A lone phenylalanine stands out in this site on an EthD family reductase from Actinomycetota. It sits near the end of a helix, just before a loop that mixes aliphatic and polar residues. The binder is an antibody Fv. All structures and binding outcomes here are computed, and none has been measured.

Target: MAKGVFLAFSNAANDQVHEEYNEWYDNVHMKEVLALPGVISARRFKLANAQIMPGDDAGGRNYLALYEVEVENWEDLARVQQQGFADGNITINTDLLQLDPMVQTMVFEEITAETRG

Starting design: VH: DVQLQESGPSLVKPSQTLSLTCSVTGDIKNIYFWSWIRKFPGNRLEYMGYVFLFGFTGYNPSLKSRISITRDTSKNQYYLDLNSVTTEDTATYYCANLAYGYWGQGTLVTVSA VL: DIVLTQSPATLSVTPGNSVSLSCRASQSVGDKLHWYQQKSHESPRLLIKAASERMSGIPSRFSGSGSGTDFTLSINSVETEDFGMYFCQQSEELQTTFGGGTKLEIK

The predicted pose of the binder on its target:
Amino acid sequence: MAKGVFLAFSNAANDQVHEEYNEWYDNVHMKEVLALPGVISARRFKLANAQIMPGDDAGGRNYLALYEVEVENWEDLARVQQQGFADGNITINTDLLQLDPMVQTMVFEEITAETRG
Amino acid sequence: DVQLQESGPSLVKPSQTLSLTCSVTGDIKNIYFWSWIRKFPGNRLEYMGYVFLFGFTGYNPSLKSRISITRDTSKNQYYLDLNSVTTEDTATYYCANLAYGYWGQGTLVTVSA
Amino acid sequence: DIVLTQSPATLSVTPGNSVSLSCRASQSVGDKLHWYQQKSHESPRLLIKAASERMSGIPSRFSGSGSGTDFTLSINSVETEDFGMYFCQQSEELQTTFGGGTKLEIK
Repeated sequence: MAKGVFLAFSNAANDQVHEEYNEWYDNVHMKEVLALPGVISARRFKLANAQIMPGDDAGGRNYLALYEVEVENWEDLARVQQQGFADGNITINTDLLQLDPMVQTMVFEEITAETRG
Repeated sequence: DVQLQESGPSLVKPSQTLSLTCSVTGDIKNIYFWSWIRKFPGNRLEYMGYVFLFGFTGYNPSLKSRISITRDTSKNQYYLDLNSVTTEDTATYYCANLAYGYWGQGTLVTVSA
Repeated sequence: DIVLTQSPATLSVTPGNSVSLSCRASQSVGDKLHWYQQKSHESPRLLIKAASERMSGIPSRFSGSGSGTDFTLSINSVETEDFGMYFCQQSEELQTTFGGGTKLEIK
């Protein structure tokens, strides 16, 4: 079993729907993804108002969903998620989720872990 | 209340690229997959492939070296490109969402010199 | 790749009689097997979803059954409007496939 994180960078469809977008994300979408095989936990973040490198903007994507995952192989994670969309087990609300720029996703395998004390 | 419409040339010469557009109207907010299917003379259906809302695709292995399916979500348009066509690619081409059973009316493409 | 084999290839029937069309999958598709009707010069029409769920507007004389690898579409008391092609389609895999079809024709 390999450990890692699945990251989804996204934004609300427009400035008027941030509250609705976050409510939908928290109460519907994140729970649907969390129910997938191999997904252990979920946390969500908002882009901070200051960045270490001035001007960094996450490609226009103000929100991050971080999922801790444990899988036998990384190809299965992609397949399970795609099948979840196809089966209707994961939904997207296109009135609330910005599609341009499109959601950006990344998967990282954990190589080092350290806990403070 | 979803409507799909295929458009593009009805005649393509061998070795050229067949390019088709699917234009979609109606309530598509819960529809994430768009497919291309073709029907050959003799009534055989062949699934060609799909594009997902986020842009990833899956193609029939028999076509994989020649096919490209793309989308423009701002226009609700989905595109098929099939390279290096031969007369065996003569068929009626459909765009569809198979989960809901939405199909375009189909467009006949003849590949002929 | 999941192969769907439909039989018979052609089925001749007198209106008023009942028929059954077979679809067999090369591996289990659970209940993710769907039935389409296609009449001449028309687009395919989804009749039955998920082996047995009749779509809205489809006459009750159409019914589906089966699971796993063996599936049947039944048409009770065939009407003249029912003649045409029938296809099964599986959605167990994202790379979906269609059966070769059964032609239902007047005897």

Numbering runs sequentially along each chain, not by an antibody scheme. Binder residues are marked VH or VL, and unmarked ones belong to the target. Each candidate is made from the template, the best design so far.

## Candidate 1

Problem: VH Phe33 rests on Phe85 and Ala86, VH Leu53 on Ile92 and Leu99, and VH Phe54 on Ile92, Leu97, Met102 and Val103. What does VH Phe33Leu + Leu53Asp + Phe54Leu do?

Solution: It ranks far worse, and no reliable bound structure emerges. Shrinking two rings while placing a charge against hydrocarbon probably undermines the hydrophobic interface.

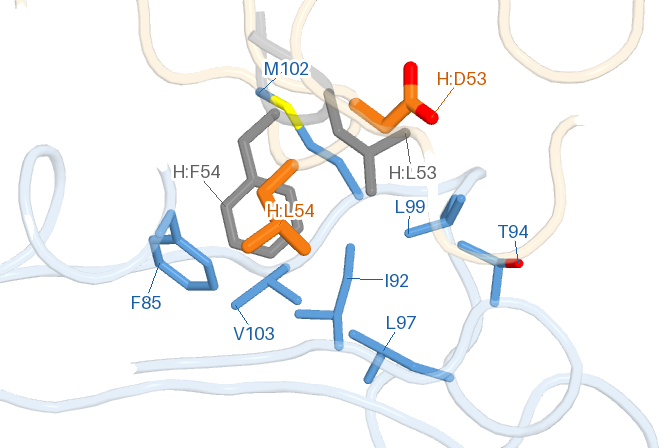
VH Phe54Leu + Leu53Asp, old side chains gray and new ones orange, with target residues including Ile92, Leu99 and Met102 in blue. Here and below, any dashes link polar atoms that lie close in one sampled model; the text follows the consensus of the predictions, so the two can differ.

## Candidate 2

Problem: VH Leu53 lies against Ile92 and Leu99. How does VH Leu53Tyr fare alone?

Solution: Computed binding goes down sharply. Tyrosine reaches Leu99 and Met102 but leaves Ile92, suggesting that a long ring fits this spot poorly.

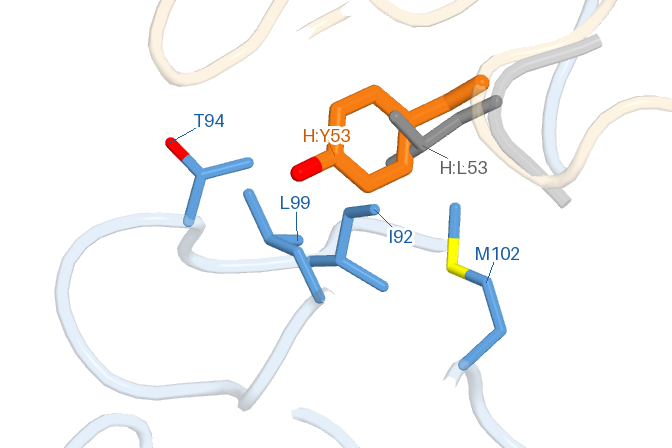
VH Leu53Tyr with target Ile92, Leu99 and Met102.

## Candidate 3

Problem: VH Tyr32 touches Phe85, Thr91 and Ile92 and hydrogen-bonds to the Ile92 backbone. VH Leu53 meets Ile92 and Leu99, and VH Phe56 meets Gln82. What follows from VH Tyr32Phe + Leu53Gly + Phe56Tyr?

Solution: It scores far below the template. VH Phe32 still packs but lacks the hydrogen bond, VH Gly53 holds nothing, and VH Tyr56 grazes Thr105. The space left by leucine is a plausible cost.

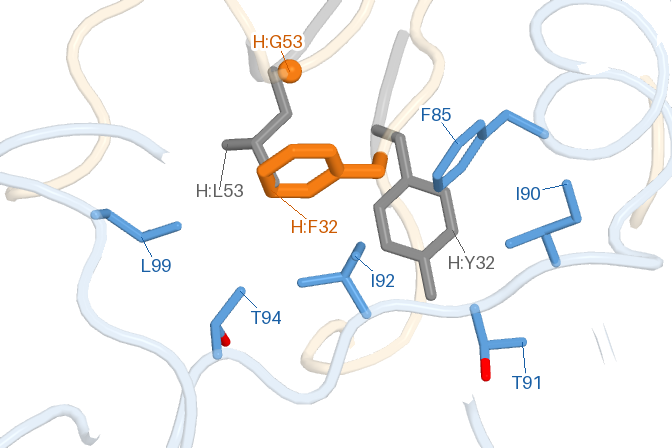
VH Tyr32Phe + Leu53Gly with target Phe85, Ile92 and Leu99.

## Candidate 4

Problem: VL Leu94, in CDR-L3, leans on Gln82 of the helix. What happens with VL Leu94His?

Solution: The candidate ranks worse. Histidine hydrogen-bonds to Gln82, but the salt bridge from VL Lys32 to Asp87 disappears. The new bond may not repay the lost packing and charge pairing.

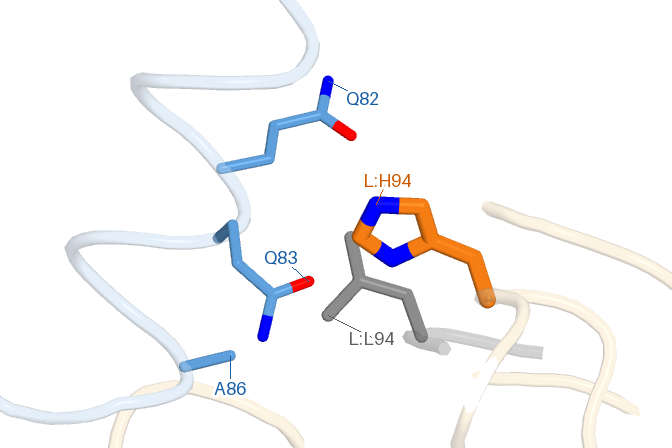
VL Leu94His with target Gln82, Gln83 and Ala86.

## Candidate 5

Problem: VH Tyr32 contacts Phe85, Thr91 and Ile92, VH Phe33 covers Phe85 and Ala86, and VH Ala99 has no stable partner. Where does VH Tyr32Asn + Phe33Trp + Ala99Gly rank?

Solution: It ranks better and becomes the template. VH Asn32 keeps the Ile92 backbone bond, VH Trp33 adds Gln82, and VH Gly99 brushes Ala86 and Asp87. VH Lys29 gains backbone hydrogen bonds with Thr94, though the Asp87 salt bridge goes. Broader coverage of the helix may contribute.

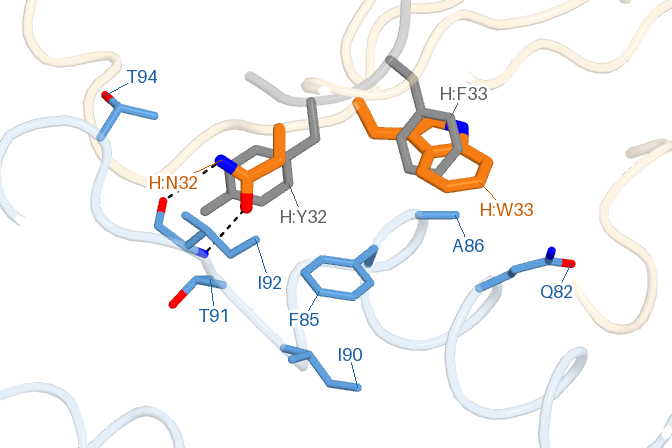
VH Tyr32Asn + Phe33Trp with target Gln82, Phe85 and Ile92.

## Candidate 6

Problem: VH Trp33 now spans Gln82, Phe85 and Ala86. What does the reversal VH Trp33Phe do?

Solution: Computed binding goes down steeply. Phenylalanine keeps Phe85 and Ala86 but misses Gln82. This single mutation shows that tryptophan matters here, probably because its larger ring covers more helix.

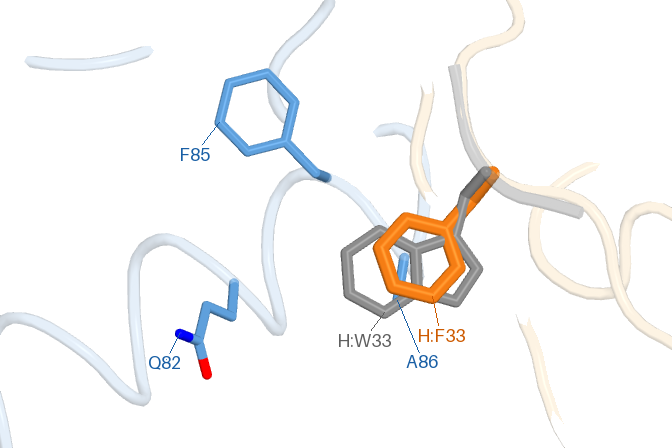
VH Trp33Phe with target Gln82, Phe85 and Ala86.

## Candidate 7

Problem: VH Leu53 touches Ile92, Thr94 and Leu99. VL Ser91 bonds through its backbone to Gln83, and VL Leu94 contacts Gln82 and Gln83. What about VH Leu53Trp + VL Ser91Val + VL Leu94Met?

Solution: This ranks far worse. VH Trp53 spreads across the hydrophobic patch, VL Val91 loses contact, and VL Met94 shifts to Gln83 and Ala86. VH Lys29 and VH Asn32 each lose a hydrogen bond, so the added bulk may displace CDR-H1.

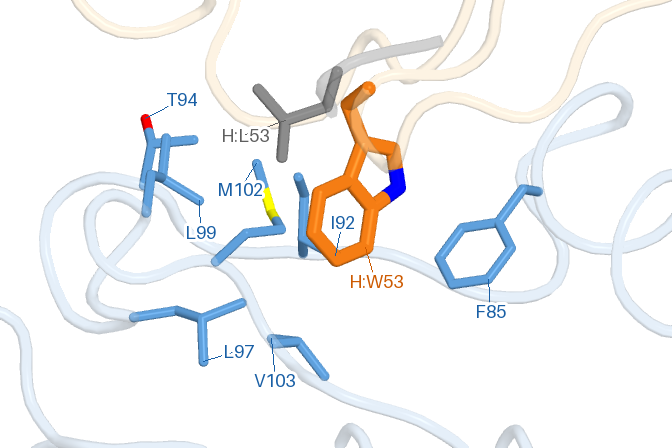
VH Leu53Trp with target Phe85, Ile92, Leu99 and Met102.

## Candidate 8

Problem: VH Asn30 touches Thr91, VH Trp33 covers the helix, and VH Leu53 meets Ile92, Thr94 and Leu99. How does VH Asn30Tyr + Trp33Ile + Leu53Ser compare?

Solution: It scores far below the template. VH Tyr30 hydrogen-bonds to Asn93, but VH Ile33 and VH Ser53 hardly reach the target, and VH Phe54 leaves Leu99, Met102 and Val103. Lost packing likely outweighs the polar gains.

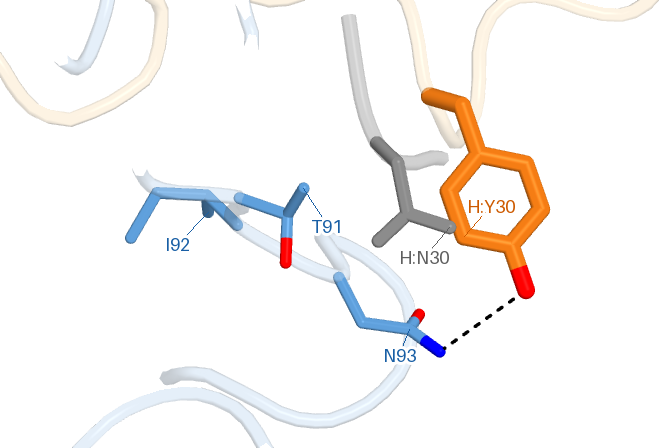
VH Asn30Tyr with target Thr91, Ile92 and Asn93.

## Candidate 9

Problem: VH Ile28, in CDR-H1, makes no lasting target contact. What comes of VH Ile28Ser?

Solution: Computed binding goes up, and the mutation is kept. Serine has no partner either. The Asp87 salt bridge returns, while VH Trp33 slips off Gln82. The contacts do not clearly explain the gain, which might reflect loop shape.

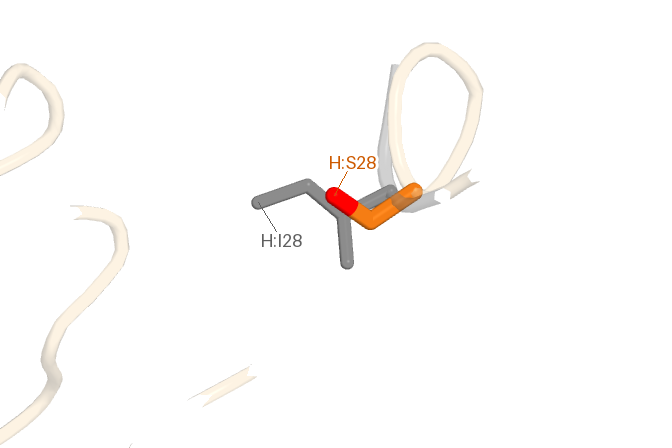
VH Ile28Ser, with no target residue near enough to draw.

## Candidate 10

Problem: VH Phe54 sits among Ile92, Leu99, Met102 and Val103, VH Phe56 grazes Met102, and VL Leu94 holds Gln82 and Gln83. What does VH Phe54Tyr + VH Phe56Tyr + VL Leu94Val yield?

Solution: It ranks worse. VH Tyr54 bonds to the Val103 backbone but leaves Ile92, and VH Tyr56 rests on Met102. VL Val94 keeps only Gln82, and VL Ser91 loses its Gln83 bond. A looser hold on Gln83 may contribute, although VL Glu92 gains a bond there.

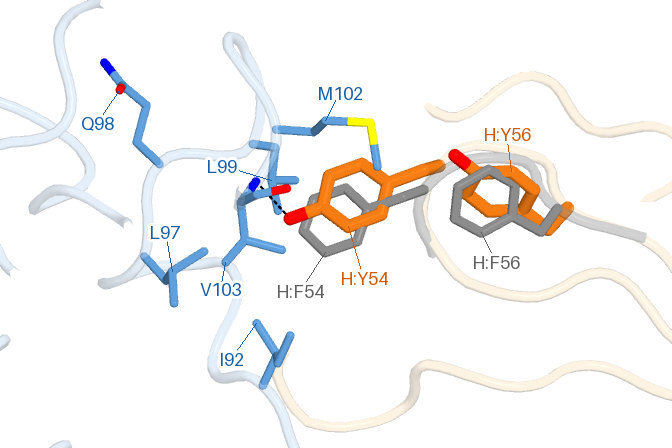
VH Phe54Tyr + Phe56Tyr with target Ile92, Met102 and Val103.

## Candidate 11

Problem: VH Trp33 covers Phe85 and Ala86, VL Ser91 bonds to Gln83 and Asp87, and VL Leu94 contacts Gln82 and Gln83. Where does VH Trp33Leu + VL Ser91Leu + VL Leu94Glu score?

Solution: Far below the template. VH Leu33 retains only Ala86, VL Leu91 has no partner, and VL Glu94 skims Gln83. All three retreat from the helix, the likely cause.

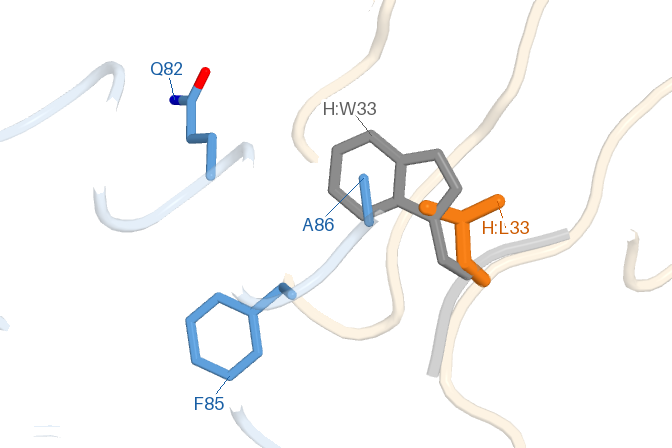
VH Trp33Leu with target Gln82, Phe85 and Ala86.

## Candidate 12

Problem: VH Phe54 contacts Ile92, Leu99, Met102 and Val103, VH Gly99 brushes the helix end, and framework VL Lys49 bonds to the Asp87 backbone. What about VH Phe54Tyr + VH Gly99Ala + VL Lys49Asp?

Solution: It ranks about level, so the template stays. VH Tyr54 keeps all but Leu99, VH Ala99 meets Asp87, and VL Asp49 loses contact. Gains and losses may cancel.

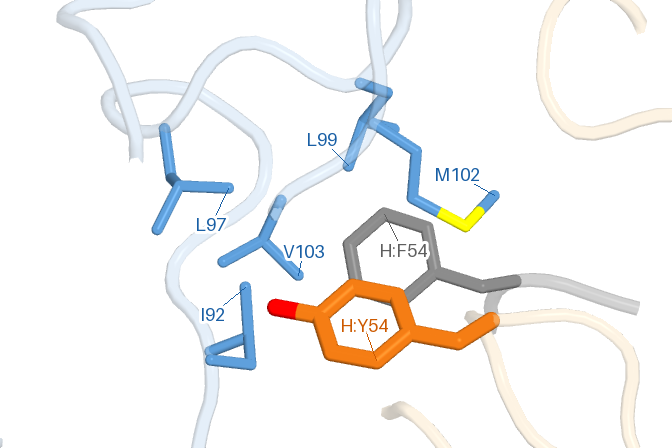
VH Phe54Tyr with target Ile92, Leu99, Met102 and Val103.

## Candidate 13

Problem: VH Phe54 occupies the hydrophobic patch, VL Lys32 pairs with Asp87, and VL Leu94 touches Gln82 and Gln83. How does VH Phe54Ser + VL Lys32Arg + VL Leu94Gln fare?

Solution: Computed binding goes far down, leaving no dependable model of the complex. Small, polar serine probably cannot replace the ring, though the mutations cannot be separated.

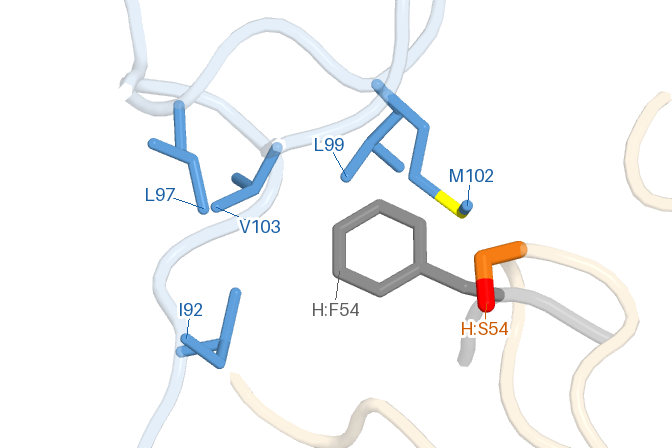
VH Phe54Ser with target Ile92, Leu99 and Val103.

## Candidate 14

Problem: VH Leu53 and VH Phe54 share Ile92 and Leu99, while VL Glu93 skims Gln83. What does VH Leu53Ile + VH Phe54Leu + VL Glu93Asp do?

Solution: It scores below the template. VH Ile53 makes only glancing contacts, VH Leu54 misses Leu99, and VL Asp93 still skims Gln83. Reshaping both neighbours together may loosen their packing.

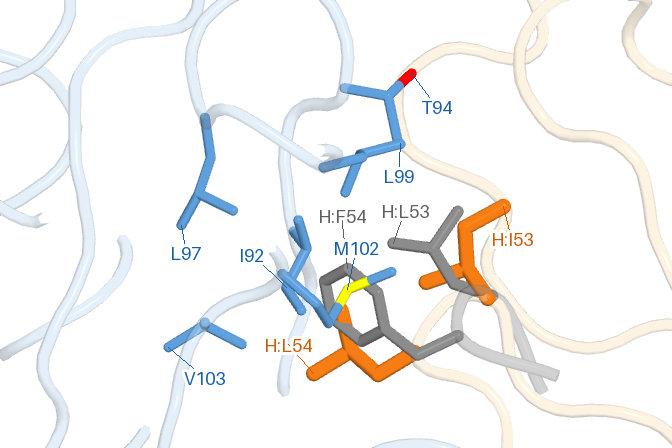
VH Phe54Leu + Leu53Ile with target Ile92, Leu99 and Met102.

## Candidate 15

Problem: VH Leu53 touches Ile92, Thr94 and Leu99, VH Phe56 grazes Met102, and VH Tyr100 lies on Gly88. What follows from VH Leu53Ile + Phe56Leu + Tyr100Arg?

Solution: It scores above the template and replaces it. VH Ile53 settles on Ile92, VH Leu56 and VH Trp33 both reach Gln82, and VH Arg100 brushes Gly88 and Thr91. Closer packing at Gln82 may outweigh the loss of the Asp87 salt bridge, but no single mutation can be credited.

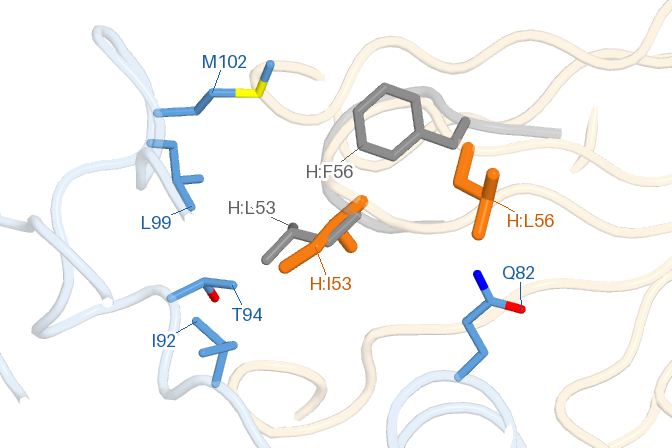
VH Leu53Ile + Phe56Leu with target Gln82, Ile92 and Leu99.

## Candidate 16

Problem: VH Lys29 contacts Asn93, Thr94 and Asp95, VH Asn30 touches Thr91, and VH Ile53 meets Ile92. How does VH Lys29Tyr + Asn30Leu + Ile53Lys compare?

Solution: It ranks far worse. VH Tyr29 preserves the old contacts, and VH Leu30 moves to Asn93. VH Lys53 trades Ile92 for a Thr94 hydrogen bond, and VH Phe54 loses Val103. Charge probably suits this patch poorly.

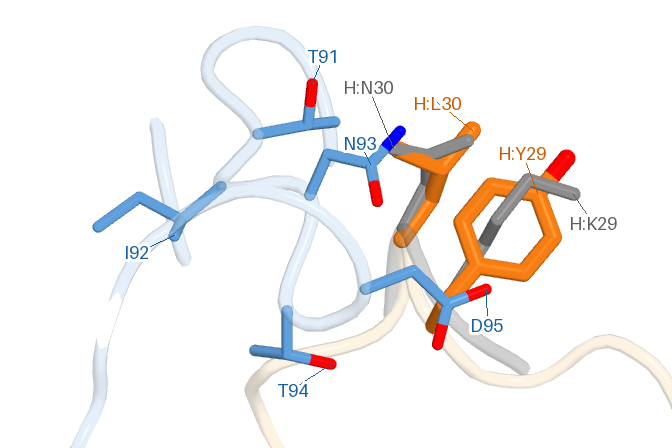
VH Lys29Tyr + Asn30Leu with target Thr91, Asn93 and Asp95.

## Candidate 17

Problem: VH Phe54 meets Ile92, Leu99, Met102 and Val103, VL Glu93 skims Gln83, and VL Leu94 contacts Gln82 and Gln83. What comes of VH Phe54Ile + VL Glu93Asp + VL Leu94Met?

Solution: Computed binding goes down heavily. VH Ile54 gains Phe85 but loses Leu99 and Val103, VL Asp93 disengages, and VL Met94 moves to Ala86. CDR-H1 contacts also rearrange, suggesting a shifted fit.

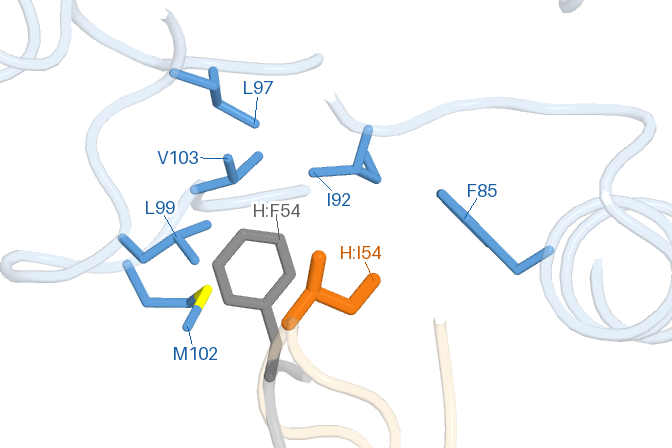
VH Phe54Ile with target Phe85, Ile92 and Met102.

## Candidate 18

Problem: VL Glu93 lightly touches Gln83. What does VL Glu93Ser change?

Solution: Computed binding is essentially unchanged, and the template stays. Serine also skims Gln83, and the Asp87 salt bridge returns, so neither this side chain nor that bridge appears decisive.

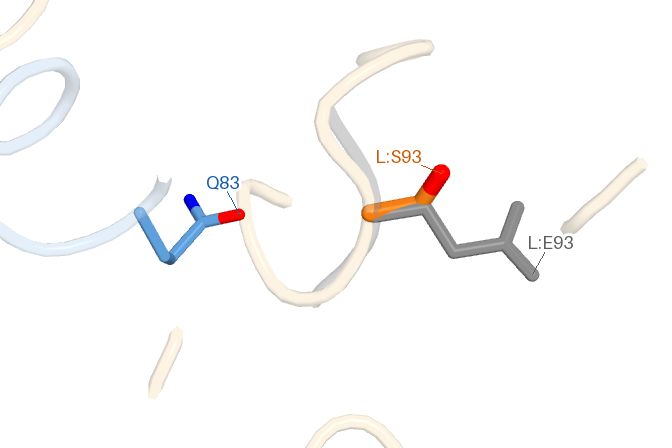
VL Glu93Ser with target Gln83.

## What the target wants

Candidate 15 is the overall best and ranks far better than the start. It carries VH Ile28Ser + Tyr32Asn + Phe33Trp + Leu53Ile + Phe56Leu + Ala99Gly + Tyr100Arg.

Final design: VH: DVQLQESGPSLVKPSQTLSLTCSVTGDSKNINWWSWIRKFPGNRLEYMGYVFIFGLTGYNPSLKSRISITRDTSKNQYYLDLNSVTTEDTATYYCANLGRGYWGQGTLVTVSA VL: DIVLTQSPATLSVTPGNSVSLSCRASQSVGDKLHWYQQKSHESPRLLIKAASERMSGIPSRFSGSGSGTDFTLSINSVETEDFGMYFCQQSEELQTTFGGGTKLEIK

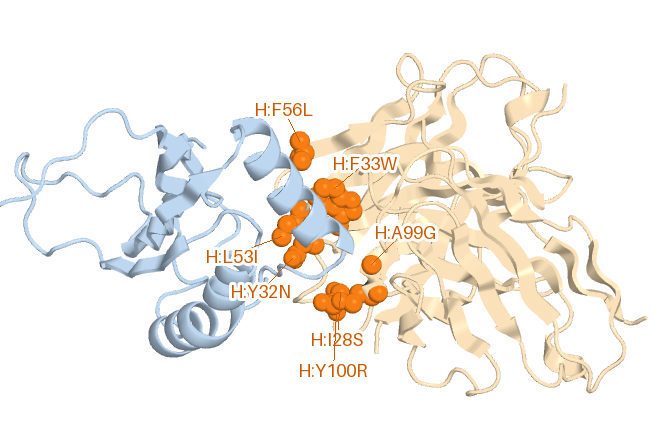
The final complex, target pale blue and binder pale orange, with side chains that differ from the start as orange spheres.

The predictions favor two aromatic anchors: VH Trp33 over Phe85 and Ala86 of the helix, and VH Phe54 among Ile92, Leu99, Met102 and Val103. Support for the second is less direct, since it only changes alongside other residues. Next to it, VH position 53 favors a medium aliphatic side chain, leucine or isoleucine, against Ile92.

Around this core, VH Phe52 meets Phe85, and leucines at VH 56 and VL 94 lie against Gln82. Hydrogen bonds come from VH Asn32 to the Ile92 backbone, and from the backbones of VH Lys29 and VL Ser91 to Thr94 and Gln83 respectively. Serine is favored over isoleucine at VH 28, even without target contact.

The predictions argue against shrinking either anchor, against charged, tiny or aromatic residues at VH 53, and against giving up hydrophobic packing for a new hydrogen bond.